# Design review: a helical minibinder against Q56419

The target is the protein with UniProt accession Q56419, possibly a single domain of it: MEGRTLEEVQEEVFKRHGVLVPKKELEDLAKALEEAGLLLTEKVEARLKEEEEKLKRERPMRLAGLSYPEGEREARAFLEAFRASYPGEGEEARVLLMPHLEPSRVPEVYGAALAALEKTPPPERIYLVGVAHRPLKEKAAALPVPFQTPFGPALPDLPALQALDALLPFELFNTPLAFREEHSLELPLFFLKGRFPEARVLPLLVARRSPELGEALKVVLRDFPGLLVLAVDLSHVGPRFGDTPLTRTLAEEARRRDLGFLERLAEGEPEAALAFLGANPTRIDGVEVVASLLPLLRERKGKVLAHRLDLEAPTLSAVGAGTLVL

The starting design is a minibinder of 104 residues: SPIEEAKRLIEEAIRLAQEGREEEALEKLKEAIKILIENGASPEEVAEIAFRAAMELVRRGAPPELILRLVKEVARAAEEAGASPETVFKIAIEAYDRIREEVG

The site on the target spans two helical stretches, Pro159 to Leu167 and Glu212 to Asp223, together with the loop from Leu168 to Glu171 and the loop residues Glu138 and Phe224. Ala163, Ala166, Leu167, Pro169 and Val219 offer nonpolar surface, while the charged residues are all acidic except Arg222. All structures and effects on binding described here come from computational prediction, with none measured in a laboratory. Each variant is built on the best design so far, called the incumbent, and compared with it.

## Binder helices 4 and 5

The first variant puts tyrosine in place of Leu68 and tryptophan in place of Phe89, and by the score it fares as poorly as the start. These binder positions lie in helices 4 and 5, respectively. Neither design is placed on the target with confidence, so there are no reliable contacts to compare, and the start remains the incumbent.

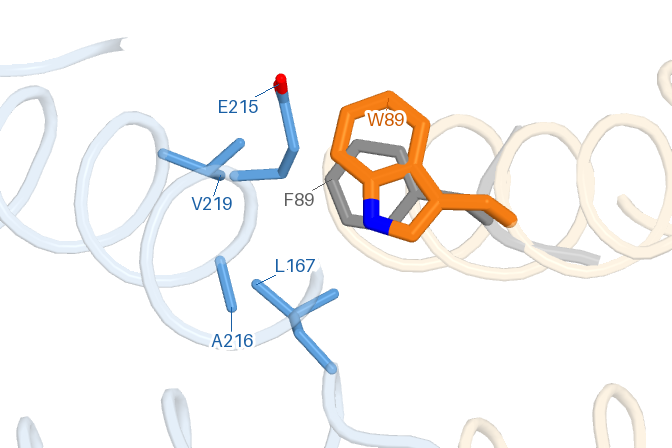
Tryptophan in place of Phe89 is shown with target Leu167, Glu215, Ala216 and Val219, with the old side chain gray, the new one orange and the target's residues blue. Throughout, dashed lines are the polar contacts of just the one model drawn; the discussion ignores those that don't recur across predictions.

Tyrosine in place of Leu68, arginine in place of Glu79 and isoleucine in place of Phe89 together leave the prediction equally poor. With a charge reversed on helix 4 and a branched aliphatic side chain at position 89, the binder still has no dependable placement. The mutations are dropped.

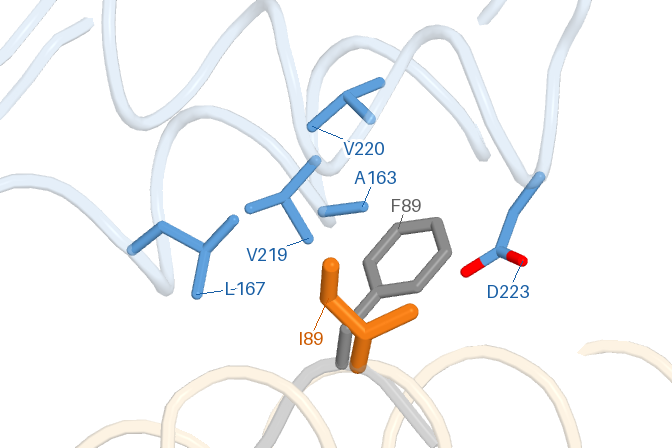
Isoleucine in place of Phe89 appears with target Ala163, Leu167, Val219, Val220 and Asp223, with the old binder overlaid on the new pose.

With phenylalanine in place of Glu79 and histidine in place of Arg100, the design is again level with the start by the score. Replacing these charged residues, one on each helix, leaves the binding mode unresolved, and the incumbent stands.

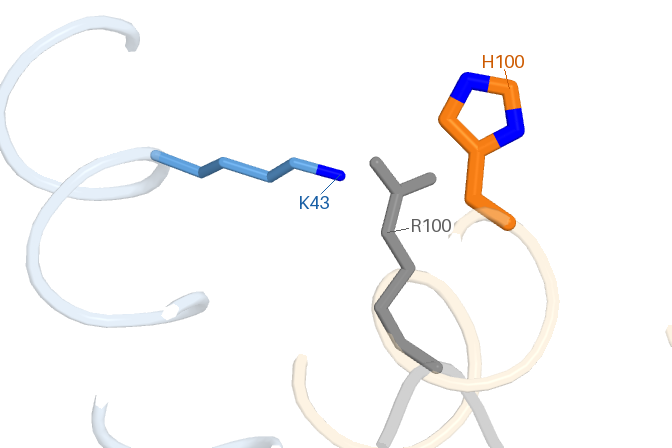
Histidine in place of Arg100 is drawn with target Lys43, with the old binder superposed on the new pose.

Alanine in place of Val71, combined with glutamine in place of Phe89, is predicted to strengthen binding. A defined interface now appears. Binder Gln89 forms hydrogen bonds to the backbone of target Leu167 and Glu212 and rests against Glu212, whereas binder Ala71 makes no consistent contact. An amide can pair with backbone groups in ways that phenylalanine, isoleucine and tryptophan cannot match, which makes Gln89 a plausible cause, although it is not tested alone. Both mutations pass into the new incumbent.

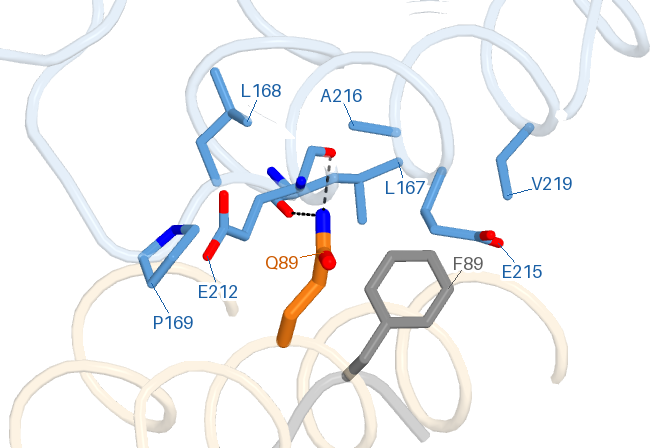
Glutamine in place of Phe89 is shown among target Leu167, Leu168, Pro169, Glu212, Glu215, Ala216 and Val219.

## The target surface from Gln162 to Pro169

The next variant has leucine in place of Ala25, tyrosine in place of Leu68 and arginine in place of Pro85, and it is expected to be a much stronger binder. Tyr68 keeps the leucine's contact with target Gln162 and also reaches Ala166. Arg85 lies against target Pro169, as the proline does, and adds a salt bridge to target Glu138. Position 25, in binder helix 2, has no lasting contact with either side chain. The added packing and charge pairing may both help, but their shares cannot be separated. All three mutations are carried forward.

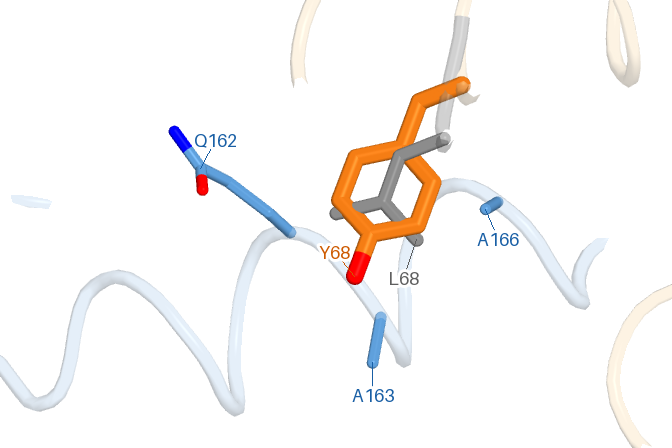
Tyrosine in place of Leu68 is shown beside target Gln162, Ala163 and Ala166.

Alanine in place of Leu25, leucine in place of Tyr68, valine in place of Ala71, proline in place of Arg85 and tryptophan in place of Ile99 give a variant that is superior by the score. Binder Leu68 now meets target Gln162, Ala163 and Ala166, Val71 grazes target Ala166, and the unchanged Ile93 gains contact with target Leu167. Pro85 stays against target Pro169, but the salt bridge to Glu138 is gone. Neither residue at position 99 engages the target consistently.

Better nonpolar packing may outweigh the lost salt bridge, though no single mutation can take the credit. This new incumbent differs from the start only by Gln89 and Trp99, so the modelled interface does not require Ala71.

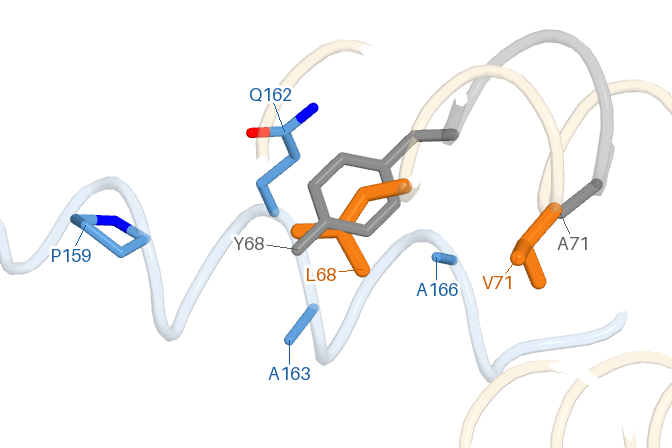
Leucine in place of Tyr68 and valine in place of Ala71 appear with target Pro159, Gln162, Ala163 and Ala166.

## Along binder helix 5

Isoleucine in place of Trp99, with tryptophan in place of Val103, is probably inferior by the score. The pair moves the large ring about one turn along the helix. Neither position holds a contact with the target before or after, so the contacts offer no explanation. The incumbent is retained.

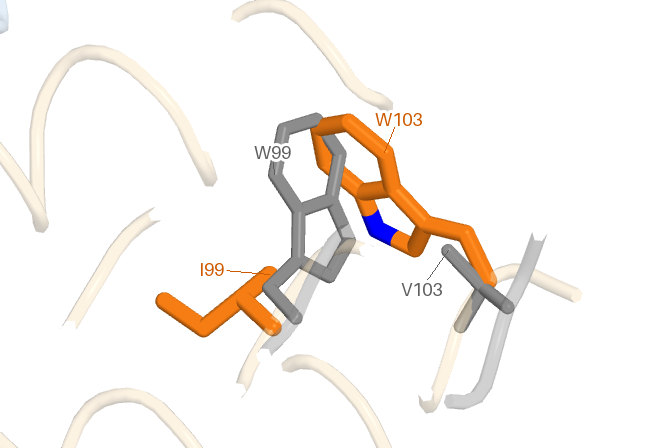
Isoleucine in place of Trp99 and tryptophan in place of Val103 are shown, with no target residue near enough to draw.

Aspartate in place of Glu86, together with isoleucine in place of Trp99, leaves predicted binding about the same. Binder position 86 keeps its negative charge, and neither position has a persistent target contact in either design. The result suggests that Trp99 is dispensable, unless the two mutations offset each other. Neither is adopted.

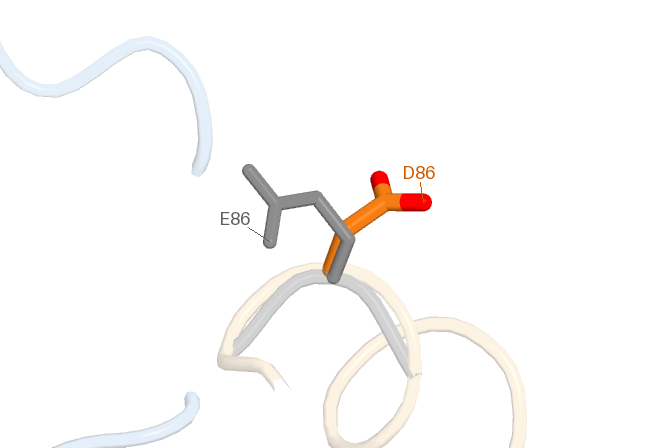
Aspartate in place of Glu86 is shown, with no target residue within drawing range.

Phenylalanine in place of Trp99, as a lone mutation, is predicted to weaken binding greatly. Neither ring makes steady contact with the target, so the interface does not account for the loss. An effect on the binder's own packing is conceivable, but a simple need for bulk fits poorly, since the smaller isoleucine is tolerated in the preceding variant. Trp99 stays.

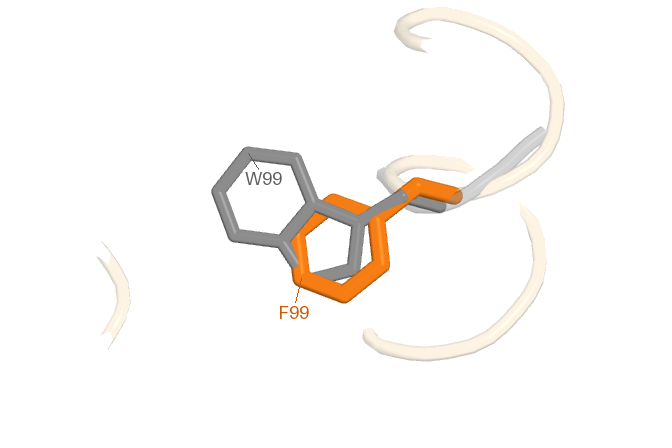
Phenylalanine in place of Trp99 appears without target residues, as none lies close enough.

A variant with valine in place of Ile93 and isoleucine in place of Trp99 is expected to bind about as well as the incumbent. Binder Ile93 sits against target Leu167 and Val219, while the shorter valine only brushes them. This hydrophobic contact seems to tolerate some loosening, at least alongside Ile99. The incumbent is unchanged.

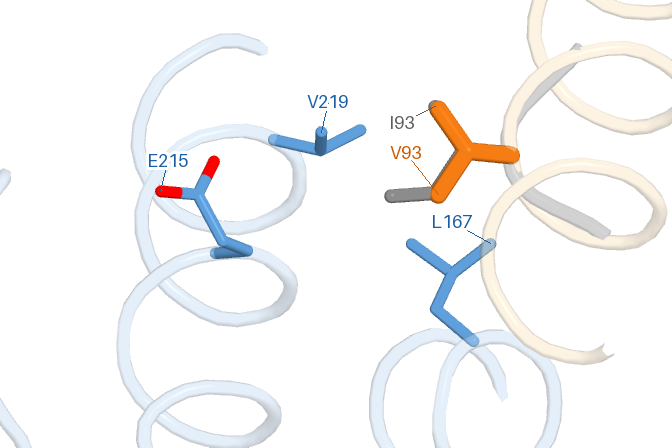
Valine in place of Ile93 is drawn with target Leu167, Glu215 and Val219.

Putting isoleucine in place of Val88 and isoleucine in place of Trp99 yields a design that is probably inferior by the score. Either side chain at position 88 touches target Pro169, but elsewhere binder Leu68 loses its contact with target Ala166. The extra carbon might nudge the binder's seating, although the outcome is uncertain and position 99 changes too. Both mutations are set aside.

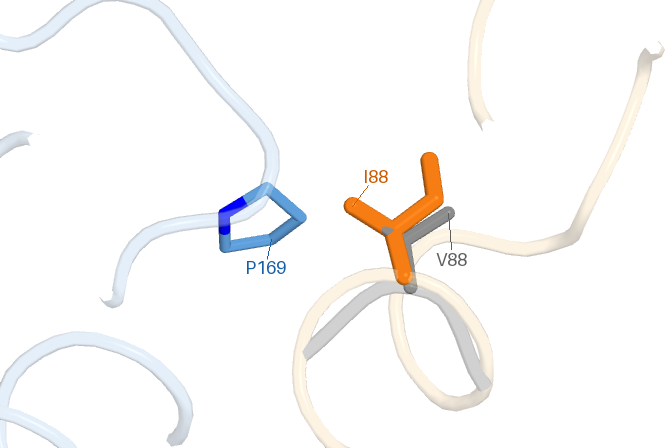
Isoleucine in place of Val88 is shown next to target Pro169.

## The polar rim: target Glu138, Arg222 and Gln162

Leucine in place of Ala53, glycine in place of Ala75 and arginine in place of Pro85 are together predicted to strengthen binding greatly. Arg85 again bridges to target Glu138 while preserving the contact with Pro169, a pairing that suits its long aliphatic stem and charged tip. Positions 53 and 75, in binder helices 3 and 4, have no stable target contact before or after. Meanwhile, packing against target Ala166 passes from binder Leu68 to Val71.

The salt bridge is the most visible gain, but Leu53 and Gly75 could also matter by adjusting how the helices fit together. The variant becomes the incumbent with all three.

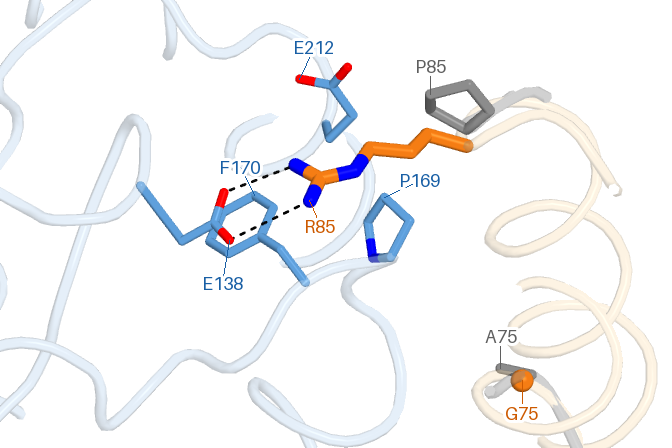
Arginine in place of Pro85 and glycine in place of Ala75 are shown with target Glu138, Pro169, Phe170 and Glu212.

Isoleucine in place of Asp97 makes little difference to predicted binding. Binder Asp97, on helix 5, forms a salt bridge with target Arg222, whereas isoleucine makes only glancing contact with Val219 and Arg222. That bridge may contribute little, as is common for charge pairs near solvent, or the light nonpolar contact may compensate. The incumbent keeps Asp97.

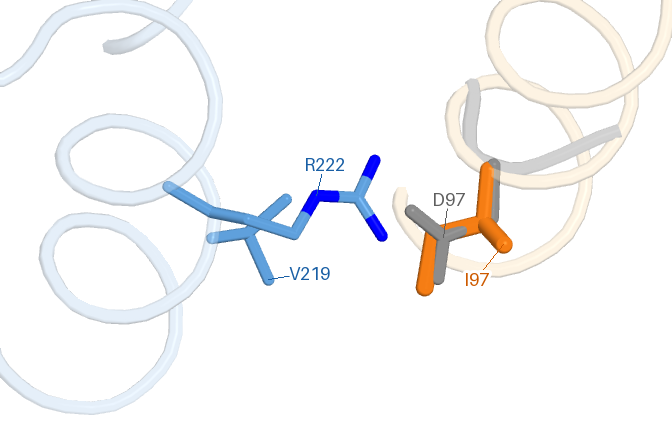
Isoleucine in place of Asp97 appears with target Val219 and Arg222.

With serine in place of Leu68, the design is expected to be a weaker binder. Leucine covers target Gln162 and Ala163, while the small, polar serine reaches only Gln162. Other contacts shift as well: binder Lys72 gains a salt bridge to target Glu171, Ile93 trades target Val219 for Glu215, and Tyr96 trades packing against target Asp223 for Ala163. A reasonable inference is that bulk at position 68 helps seat both helices, and that the new contacts do not repay its loss. Leu68 is kept.

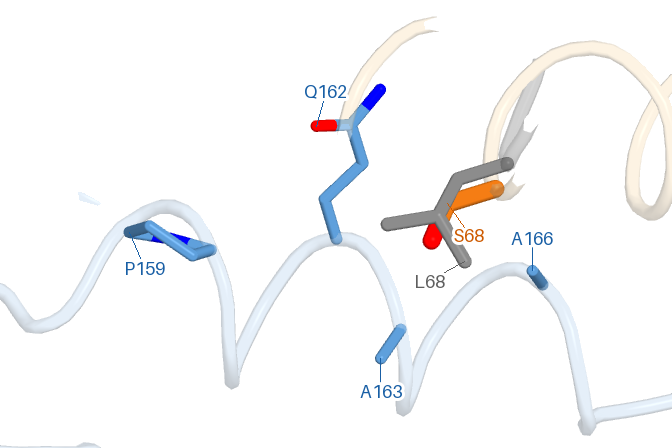
Serine in place of Leu68 is shown with target Pro159, Gln162, Ala163 and Ala166.

## The whole interface

The best design overall carries Leu53, Gly75, Arg85, Gln89 and Trp99: SPIEEAKRLIEEAIRLAQEGREEEALEKLKEAIKILIENGASPEEVAEIAFRLAMELVRRGAPPELILRLVKEVGRAAEEAGASRETVQKIAIEAYDRWREEVG

It is far superior to the start by the score, and its interface is predicted with confidence.

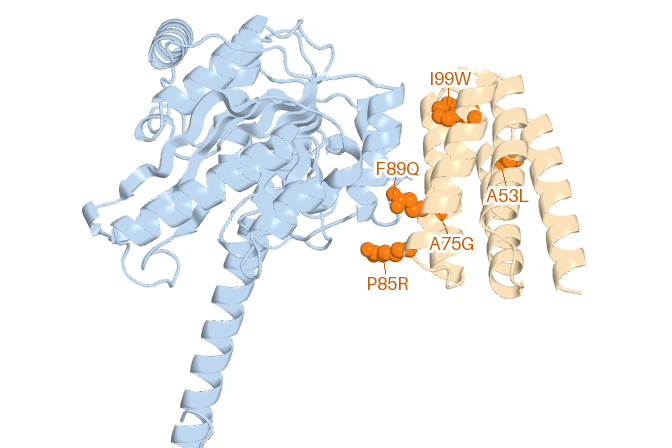
The whole final complex is shown with the target pale blue, the binder pale orange and the side chains that differ from the start as orange spheres.

The predictions favor a binder whose helices 4 and 5 cover the target's nonpolar patch. Binder Leu68 lies against target Gln162 and Ala163, Val71 against Ala166, Val88 against Pro169, Ala92 against Leu167, and both Ile93 and Tyr96 against Leu167 and Val219. They also favor polar side chains that reach the target's backbone: glutamine at 89 bonds to Leu167 and Glu212, and lysine at 72 bonds to Asp165, Leu168 and Phe170.

Around this center, the favored design answers acidic residues with long, positive side chains. Binder Arg85 pairs with target Glu138 in both large predicted gains, although it is never isolated and one improvement occurs despite its removal. Binder Lys72, Arg76 and Arg100 pair with target Asp165, Glu171 and Asp223, respectively, but their individual worth at this interface is untested.

The predictions tolerate valine at binder position 93 and isoleucine at 97. They disfavor serine at 68 and, strongly, phenylalanine at 99, despite that position's lack of steady target contact. With less certainty, they also argue against extra bulk at 88 or 103, each tried only alongside isoleucine at 99.